Nanobody substitutions against a bacterial DUF4258 protein

The surface this nanobody covers combines an acidic helix, leucine-bearing strands and an acidic loop. It belongs to the target, a bacterial DUF4258 domain-containing protein.

Target sequence: MKCSQYFLSTRQRPDRQAIALEWIEEVVDHPEHRLHQSDGRLRLWARVPQAEGRWLRVVLLEDGETVHNAFFDRSFRP

Starting nanobody: QVQLVESGGGLVQAGGSLRLSCAVSGRTLSTLVMGWFRQAPGKEREFVAGINWSGSSTYVADSAKGRFTISRDNAKNSVYLQMDSLKPEDTALYYCAALDTPGLRGIGLPSRYDYWGQGTQVTVSS

Predicted complex (target, then binder):
């Protein structure tokens, strides 16, 4: 899994440390929703069964491969 | 509807070259991970090569490394497999396949792919 420096640095936050890398890979492999950002990045969402079905947002860089950000998105409405 | 159409197969002598094409319709190529698979008689369908959404990363099976190159041409909405130094064991039906997610885990697994072409035959004579 390719990761940006921003992702690696922000992963130290308490709210991000609880997010397993396997969950991020699962969202990237099986997104339930997606949105192209205007800057070329990609937002992906899926529910995480291991985290009570919460929506996990994953952001990929424009290469469609590098994970830039991941967090539980409490504001997401599909 | 997404459709994949392979072309460029044929009969070629060992040591020769072929270029396979996969024309994609119904979808912009830049939203798909693309792969090439092949199936020889009596064998399982096997991964040959794959390319990510942007084309920045390519993946080639060990049996084809140094001989096969996958590429994409967004202007033609097409993906190519350049096959050099062909061997009789490369004889197979070659399939183009598309994966409708950016995820690359399991790129070599046929069950991951959402869309398939009909295949094009490559026959390498000794």
């Amino acid at each position: 899994m390719k990761c940006s420096q921003y992702f690696l640095s922000t992963r130290q936050r308490p709210d991000r440390q609880a997010i397993a890398l396997e969950w991020i890979e699962e969202v990237v492999d099986h997104p339930e929703h997606r949105l192209h950002q205007s800057d070329g990045r990609l937002r992906l969402w899926a529910r995480v069964p291991q985290a009570e079905g919460r929506w996990l947002r994953v952001v990929l860089l424009e290469d469609g491969e590098t994970v830039h950000n991941a967090f539980f998105d409490r504001s997401f409405r599909p | 509807q997404v459709q994949l159409v392979e072309s460029g197969g044929g009969l070629v002598q060992a040591g020769g070259s072929l270029r396979l094409s996969c024309a994609v319709s119904g979808r912009t190529l830049s939203t798909l991970v693309m792969g090439w698979f092949r199936q020889a008689p009596g064998k399982e369908r096997e991964f040959v090569a794959g390319i990510n959404w942007s084309g920045s990363s390519t993946y080639v099976a060990d049996s084809a490394k140094g001989r096969f190159t996958i590429s994409r041409d967004n202007a033609k909405n097409s993906v190519y497999l350049q096959m050099d130094s062909l061997k009789p064991e490369d004889t197979a039906l070659y399939y183009c396949a598309a994966l409708d997610t950016p995820g690359l885990r399991g790129i070599g697994l046929p069950s991951r792919y959402d869309y398939w072409g009909q295949g094009t035959q490559v026959t390498v004579s000794s």

All structures and binding outcomes here are computer predictions, with nothing measured. Numbering runs sequentially along each chain, without an antibody scheme. Every substitution is in the nanobody, and each variant is compared with the parent sequence, the best design up to that point.

1. What does Pro102→Leu do in CDR3? Prediction: the modelled interaction gets weaker. The proline rests against target Leu42, Leu44 and Leu60, whereas the variant has no dependable placement. Leucine is also hydrophobic, so the ring's compact shape or its restraint on the backbone may be what matters.

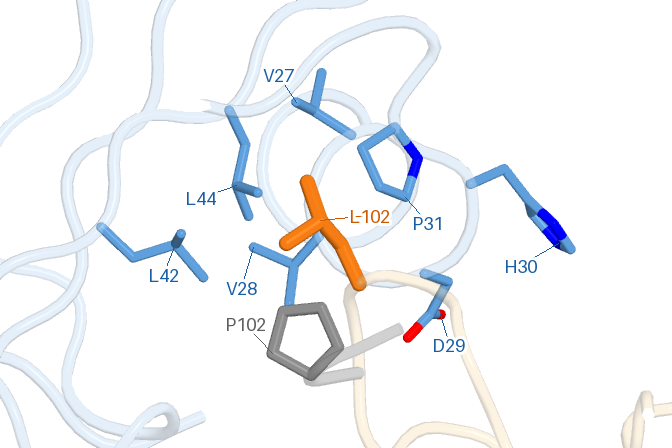
Pro102→Leu overlaid on the parent pose near target Val28, Leu42 and Leu44, with the old side chain gray, the new one orange and target residues blue. Each close-up shows one of several predicted models, with close polar atoms joined by dashes; a bond that most other predictions lack is treated as absent in the text.

2. How does Arg105→Thr in CDR3 fare? Prediction: the modelled interaction is about unchanged, and the parent stays. Arginine forms salt bridges with Glu22, Glu25, Glu26 and Asp29 on the target helix, while threonine hydrogen-bonds only to Asp29. Nanobody Trp53 gains contact with target Gly64, and nanobody Arg112 stops leaning on Asp29. The salt bridges seem dispensable, perhaps because water competes for exposed charges.

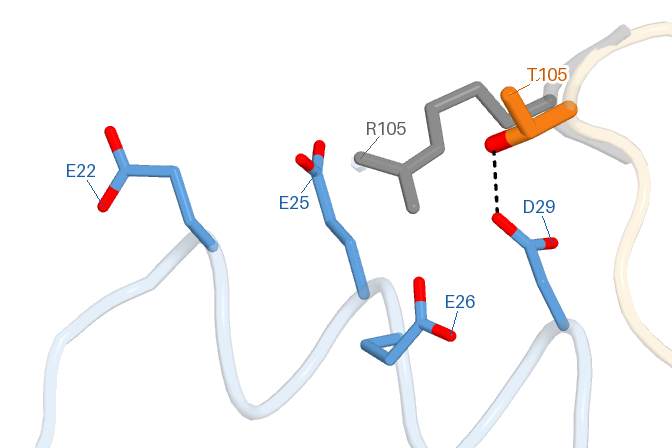
Arg105→Thr with target Glu22, Glu25, Glu26 and Asp29.

3. What about Pro102→Val? Prediction: a weaker modelled interaction results. No reliable pose remains to show valine taking proline's place on the target leucines. Since valine is close to proline in size, the ring itself probably counts.

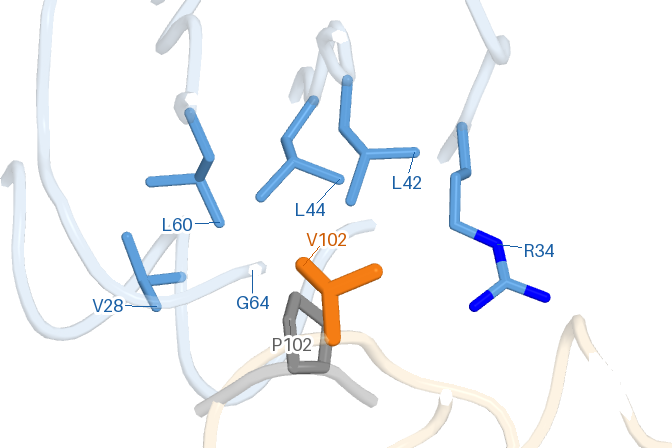
Pro102→Val with target Val28, Leu42, Leu44 and Leu60.

4. What follows from Asn52→Ile in CDR2? Prediction: the modelled interaction weakens, and the binding position becomes uncertain. Asparagine donates a hydrogen bond to target Glu65. Isoleucine's side chain cannot, which may leave that carboxylate short of a partner.

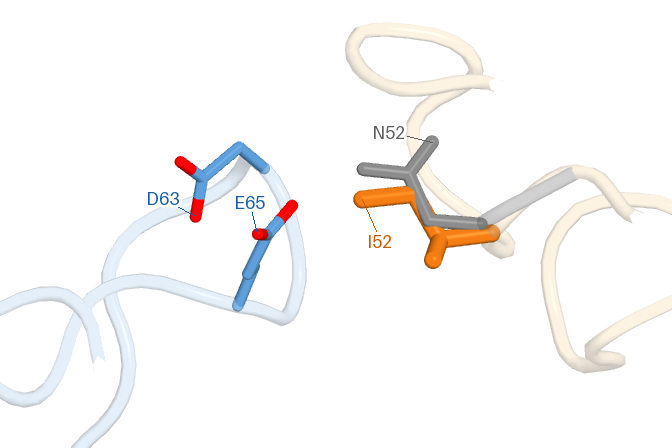
Asn52→Ile overlaid on the parent pose beside target Asp63 and Glu65.

5. How does Asp100→Glu in CDR3 compare? Prediction: it makes the modelled interaction weaker. Aspartate forms a salt bridge with target Arg34. Glutamate keeps the charge but yields no trustworthy pose, suggesting that one extra carbon upsets the geometry.

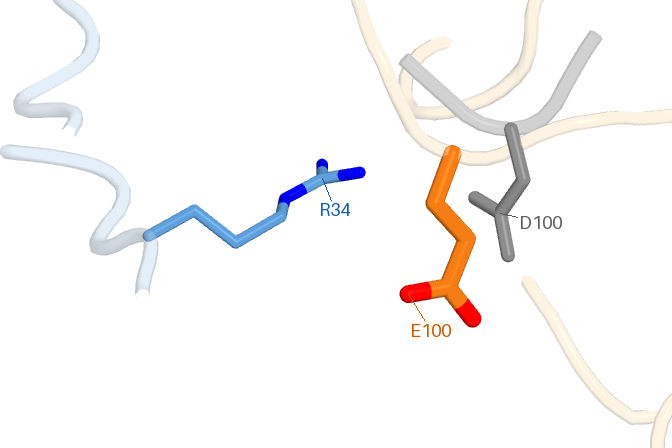
Asp100→Glu with target Arg34.

6. What happens with Trp53→Leu + Arg112→Ile, in CDR2 and CDR3 respectively? Prediction: the modelled interaction gets weaker. In the parent, tryptophan lies against target His36 and Leu42, and arginine touches target Asp29 and forms a salt bridge with it. The variant cannot be placed with confidence, and this comparison alone cannot separate the two substitutions.

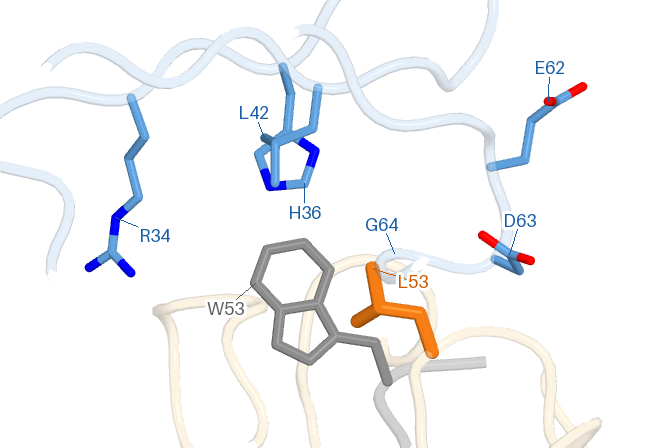
Trp53→Leu with target Arg34, His36, Leu42 and Gly64.

7. What is the effect of Ser54→Lys in CDR2? Prediction: the modelled interaction comes out weaker. Serine nestles against target Asp63 and hydrogen-bonds to its backbone. Lysine complements the acidic loop in charge, yet its pose is unresolved, possibly because it is too long for such a close approach.

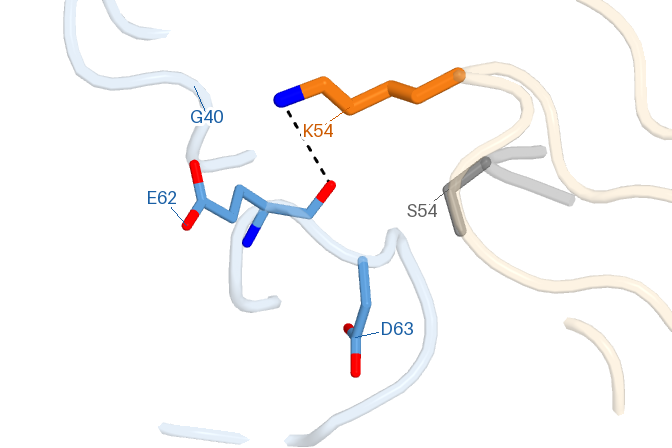
Ser54→Lys with target Glu62 and Asp63.

8. And Ser54→Asn + Gly108→Ser? Prediction: together they weaken the modelled interaction, leaving no dependable pose. Asparagine may fit target Asp63 less well than serine does. Gly108 has no lasting target contact, but replacing it could alter how CDR3 bends, so either substitution could be responsible.

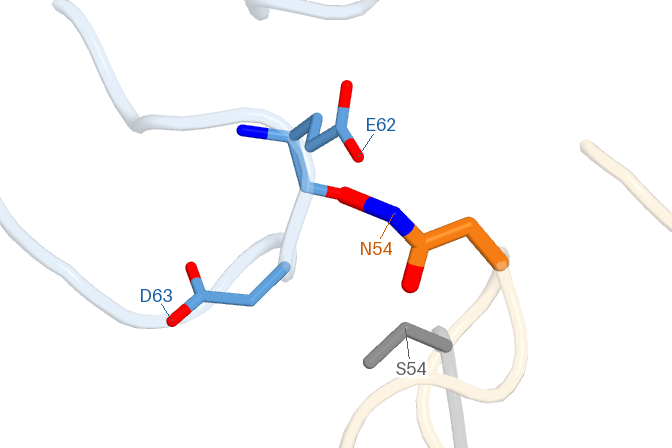
Ser54→Asn with target Glu62 and Asp63.

9. What does Ser57→Pro do in CDR2? Prediction: the modelled interaction is weaker than the parent's. Serine hydrogen-bonds to target Lys2 and Glu65. Proline has no hydrogen-bond donor and restricts the backbone, either of which could explain why the variant finds no clear position.

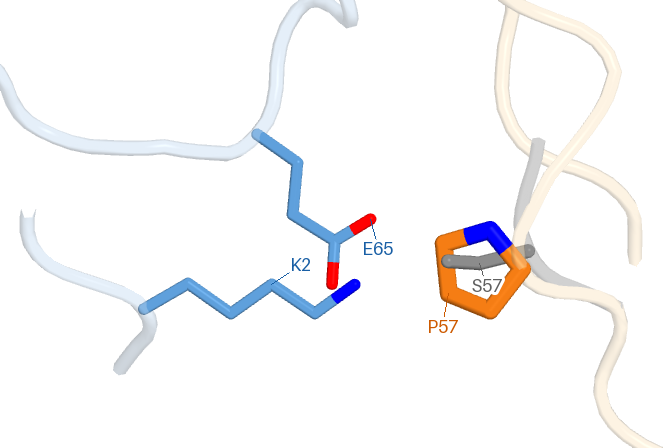
Ser57→Pro overlaid on the parent pose near target Lys2 and Glu65.

10. How does Trp53→Leu fare alone? Prediction: the modelled interaction gets much stronger, and this variant becomes the parent. Leucine sits against target Gly64 instead of His36 and Leu42. The backbone of nanobody Thr31 gains a hydrogen bond to target Arg34, and nanobody Thr101 gains one to the backbone of target Val28. Meanwhile, Thr101 loses its packing against target Asp29 and Pro31, as does nanobody Arg112 against Asp29. The smaller side chain may let the loops settle differently. This result also points to Arg112→Ile as the liability in variant 6.

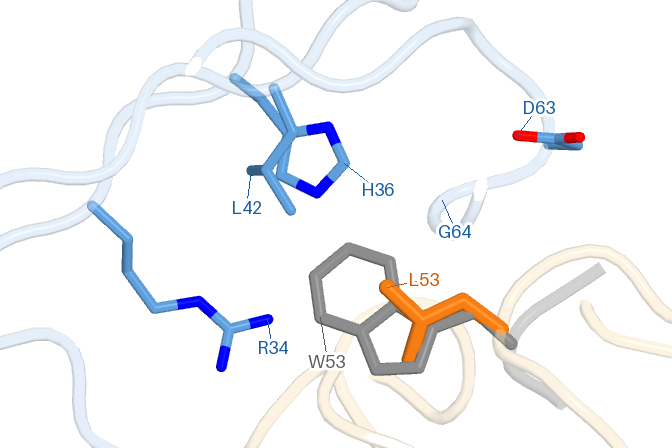
Trp53→Leu with target Arg34, His36, Leu42 and Gly64.

11. What comes of Tyr59→Lys in CDR2? Prediction: the modelled interaction weakens sharply. Tyrosine hydrogen-bonds to target Glu65. Lysine could in principle pair with that acid, but no reliable pose emerges, so the aromatic ring may provide support that a flexible chain cannot.

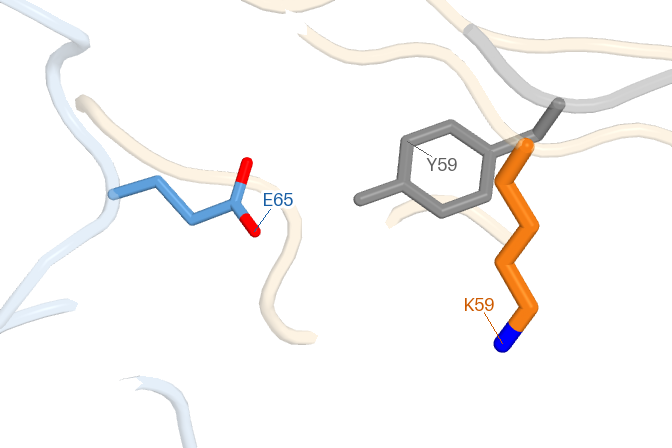
Tyr59→Lys with target Glu65.

12. How does Ser54→Val compare? Prediction: the modelled interaction holds roughly steady, and the parent is kept. Valine still touches target Asp63 but lacks serine's hydrogen bond. Nanobody Leu53 loses contact with target Gly64, and nanobody Tyr59 loses its bond to target Glu65. Neither hydrogen bond appears essential, and shortness may matter more than polarity at position 54.

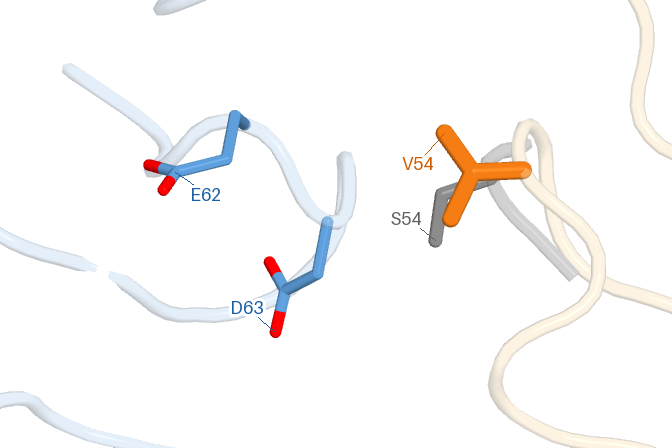
Ser54→Val with target Glu62 and Asp63.

13. What happens with Thr101→Tyr in CDR3? Prediction: a much weaker modelled interaction follows. Threonine hydrogen-bonds to the backbone of target Val28 and Asp29. Tyrosine gives no credible pose, probably because its ring needs more room than the end of this helix offers.

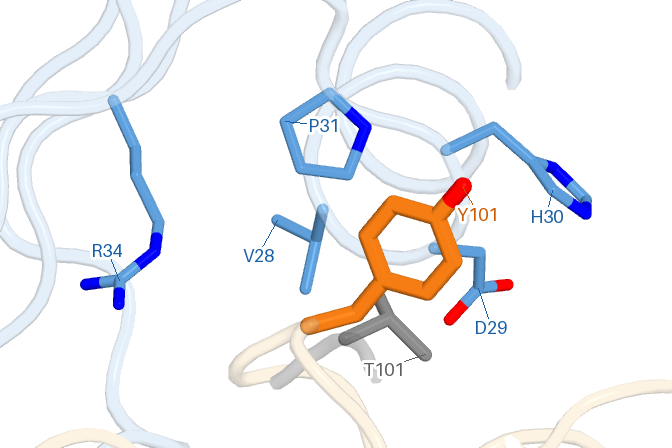
Thr101→Tyr with target Val28, Asp29, Pro31 and Arg34.

14. What about Thr101→Ala? Prediction: the modelled interaction gets stronger, and the substitution is carried forward. Alanine gives up threonine's hydrogen bonds and only grazes target Val28, Asp29, Pro31 and Arg34. Next door, nanobody Pro102 gains packing against Val28 and Pro31. Less bulk apparently lets the proline seat more fully, which also fits the tyrosine result.

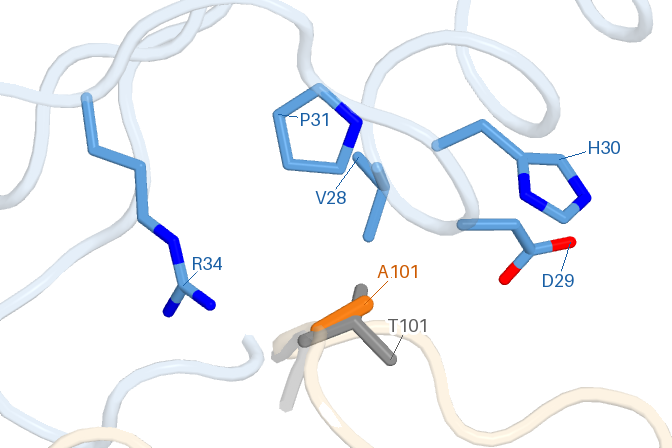
Thr101→Ala with target Val28, Asp29, Pro31 and Arg34.

15. What does Asp100→His do? Prediction: the modelled interaction becomes far weaker, with no settled pose. Histidine lacks the negative charge that aspartate offers target Arg34. Taken with the glutamate variant, this suggests that both charge and short reach matter.

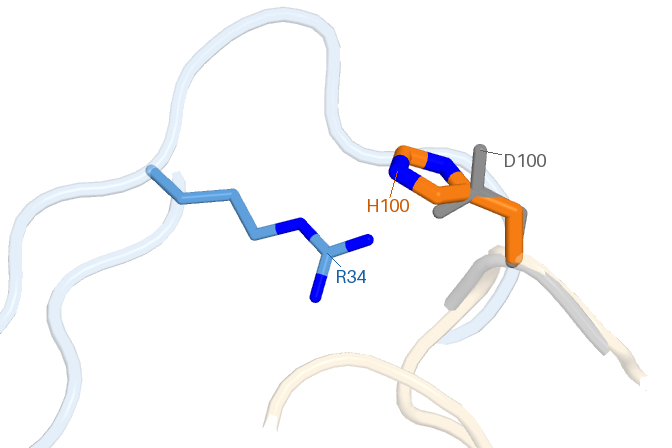
Asp100→His overlaid on the parent pose beside target Arg34.

16. What follows from Leu32→Phe + Gly108→Arg, in CDR1 and CDR3 respectively? Prediction: the pair strengthens the modelled interaction and is kept. Neither position contacts the target consistently, before or after, and nanobody Arg112 loses its salt bridge to target Asp29. The contacts do not explain the gain, and neither substitution can be credited alone.

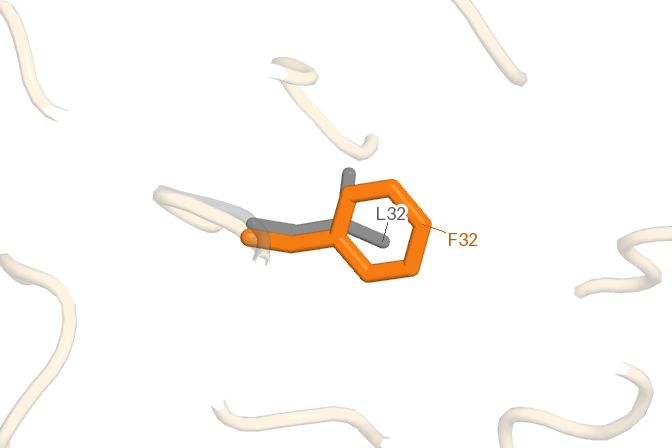
Leu32→Phe, with no target residue near enough to be drawn.

The best design overall carries Leu32→Phe + Trp53→Leu + Thr101→Ala + Gly108→Arg. Its modelled interaction is much stronger than that of the starting nanobody, and its interface is predicted with confidence.

Final nanobody: QVQLVESGGGLVQAGGSLRLSCAVSGRTLSTFVMGWFRQAPGKEREFVAGINLSGSSTYVADSAKGRFTISRDNAKNSVYLQMDSLKPEDTALYYCAALDAPGLRGIRLPSRYDYWGQGTQVTVSS

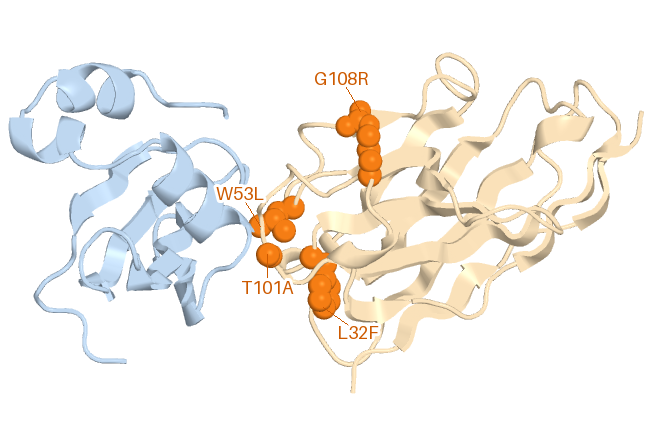
The whole final complex, with the target pale blue, the nanobody pale orange and side chains that differ from the start as orange spheres.

What does this target want from a binder? The predictions favor compact side chains that fit closely. In CDR3, they favor proline at 102, covering target Val28, Pro31, Leu42, Leu44 and Leu60, flanked by a small alanine at 101 and by Gly103, whose backbone hydrogen-bonds to that of Val28. At 100, they favor a short acid facing target Arg34.

In CDR2, the predictions favor leucine over tryptophan at 53, against target Gly64, and a short residue at 54, against target Asp63. Polar Asn52 and Ser57 supply hydrogen bonds to target Glu65. Tyrosine is preferred to lysine at 59, although its own bond to Glu65 is absent from the final model.

Charge alone is a poor guide. Nanobody Arg105 can become threonine with little predicted change, while Arg112, which ends up against target His30 and the Asp29 backbone, appears preferable to isoleucine. The predictions argue against adding lysine at 54 or 59 merely to match the acidic loop, putting bulk at 101, or replacing Asn52, Ser57, Asp100 or Pro102 with the residues tried here.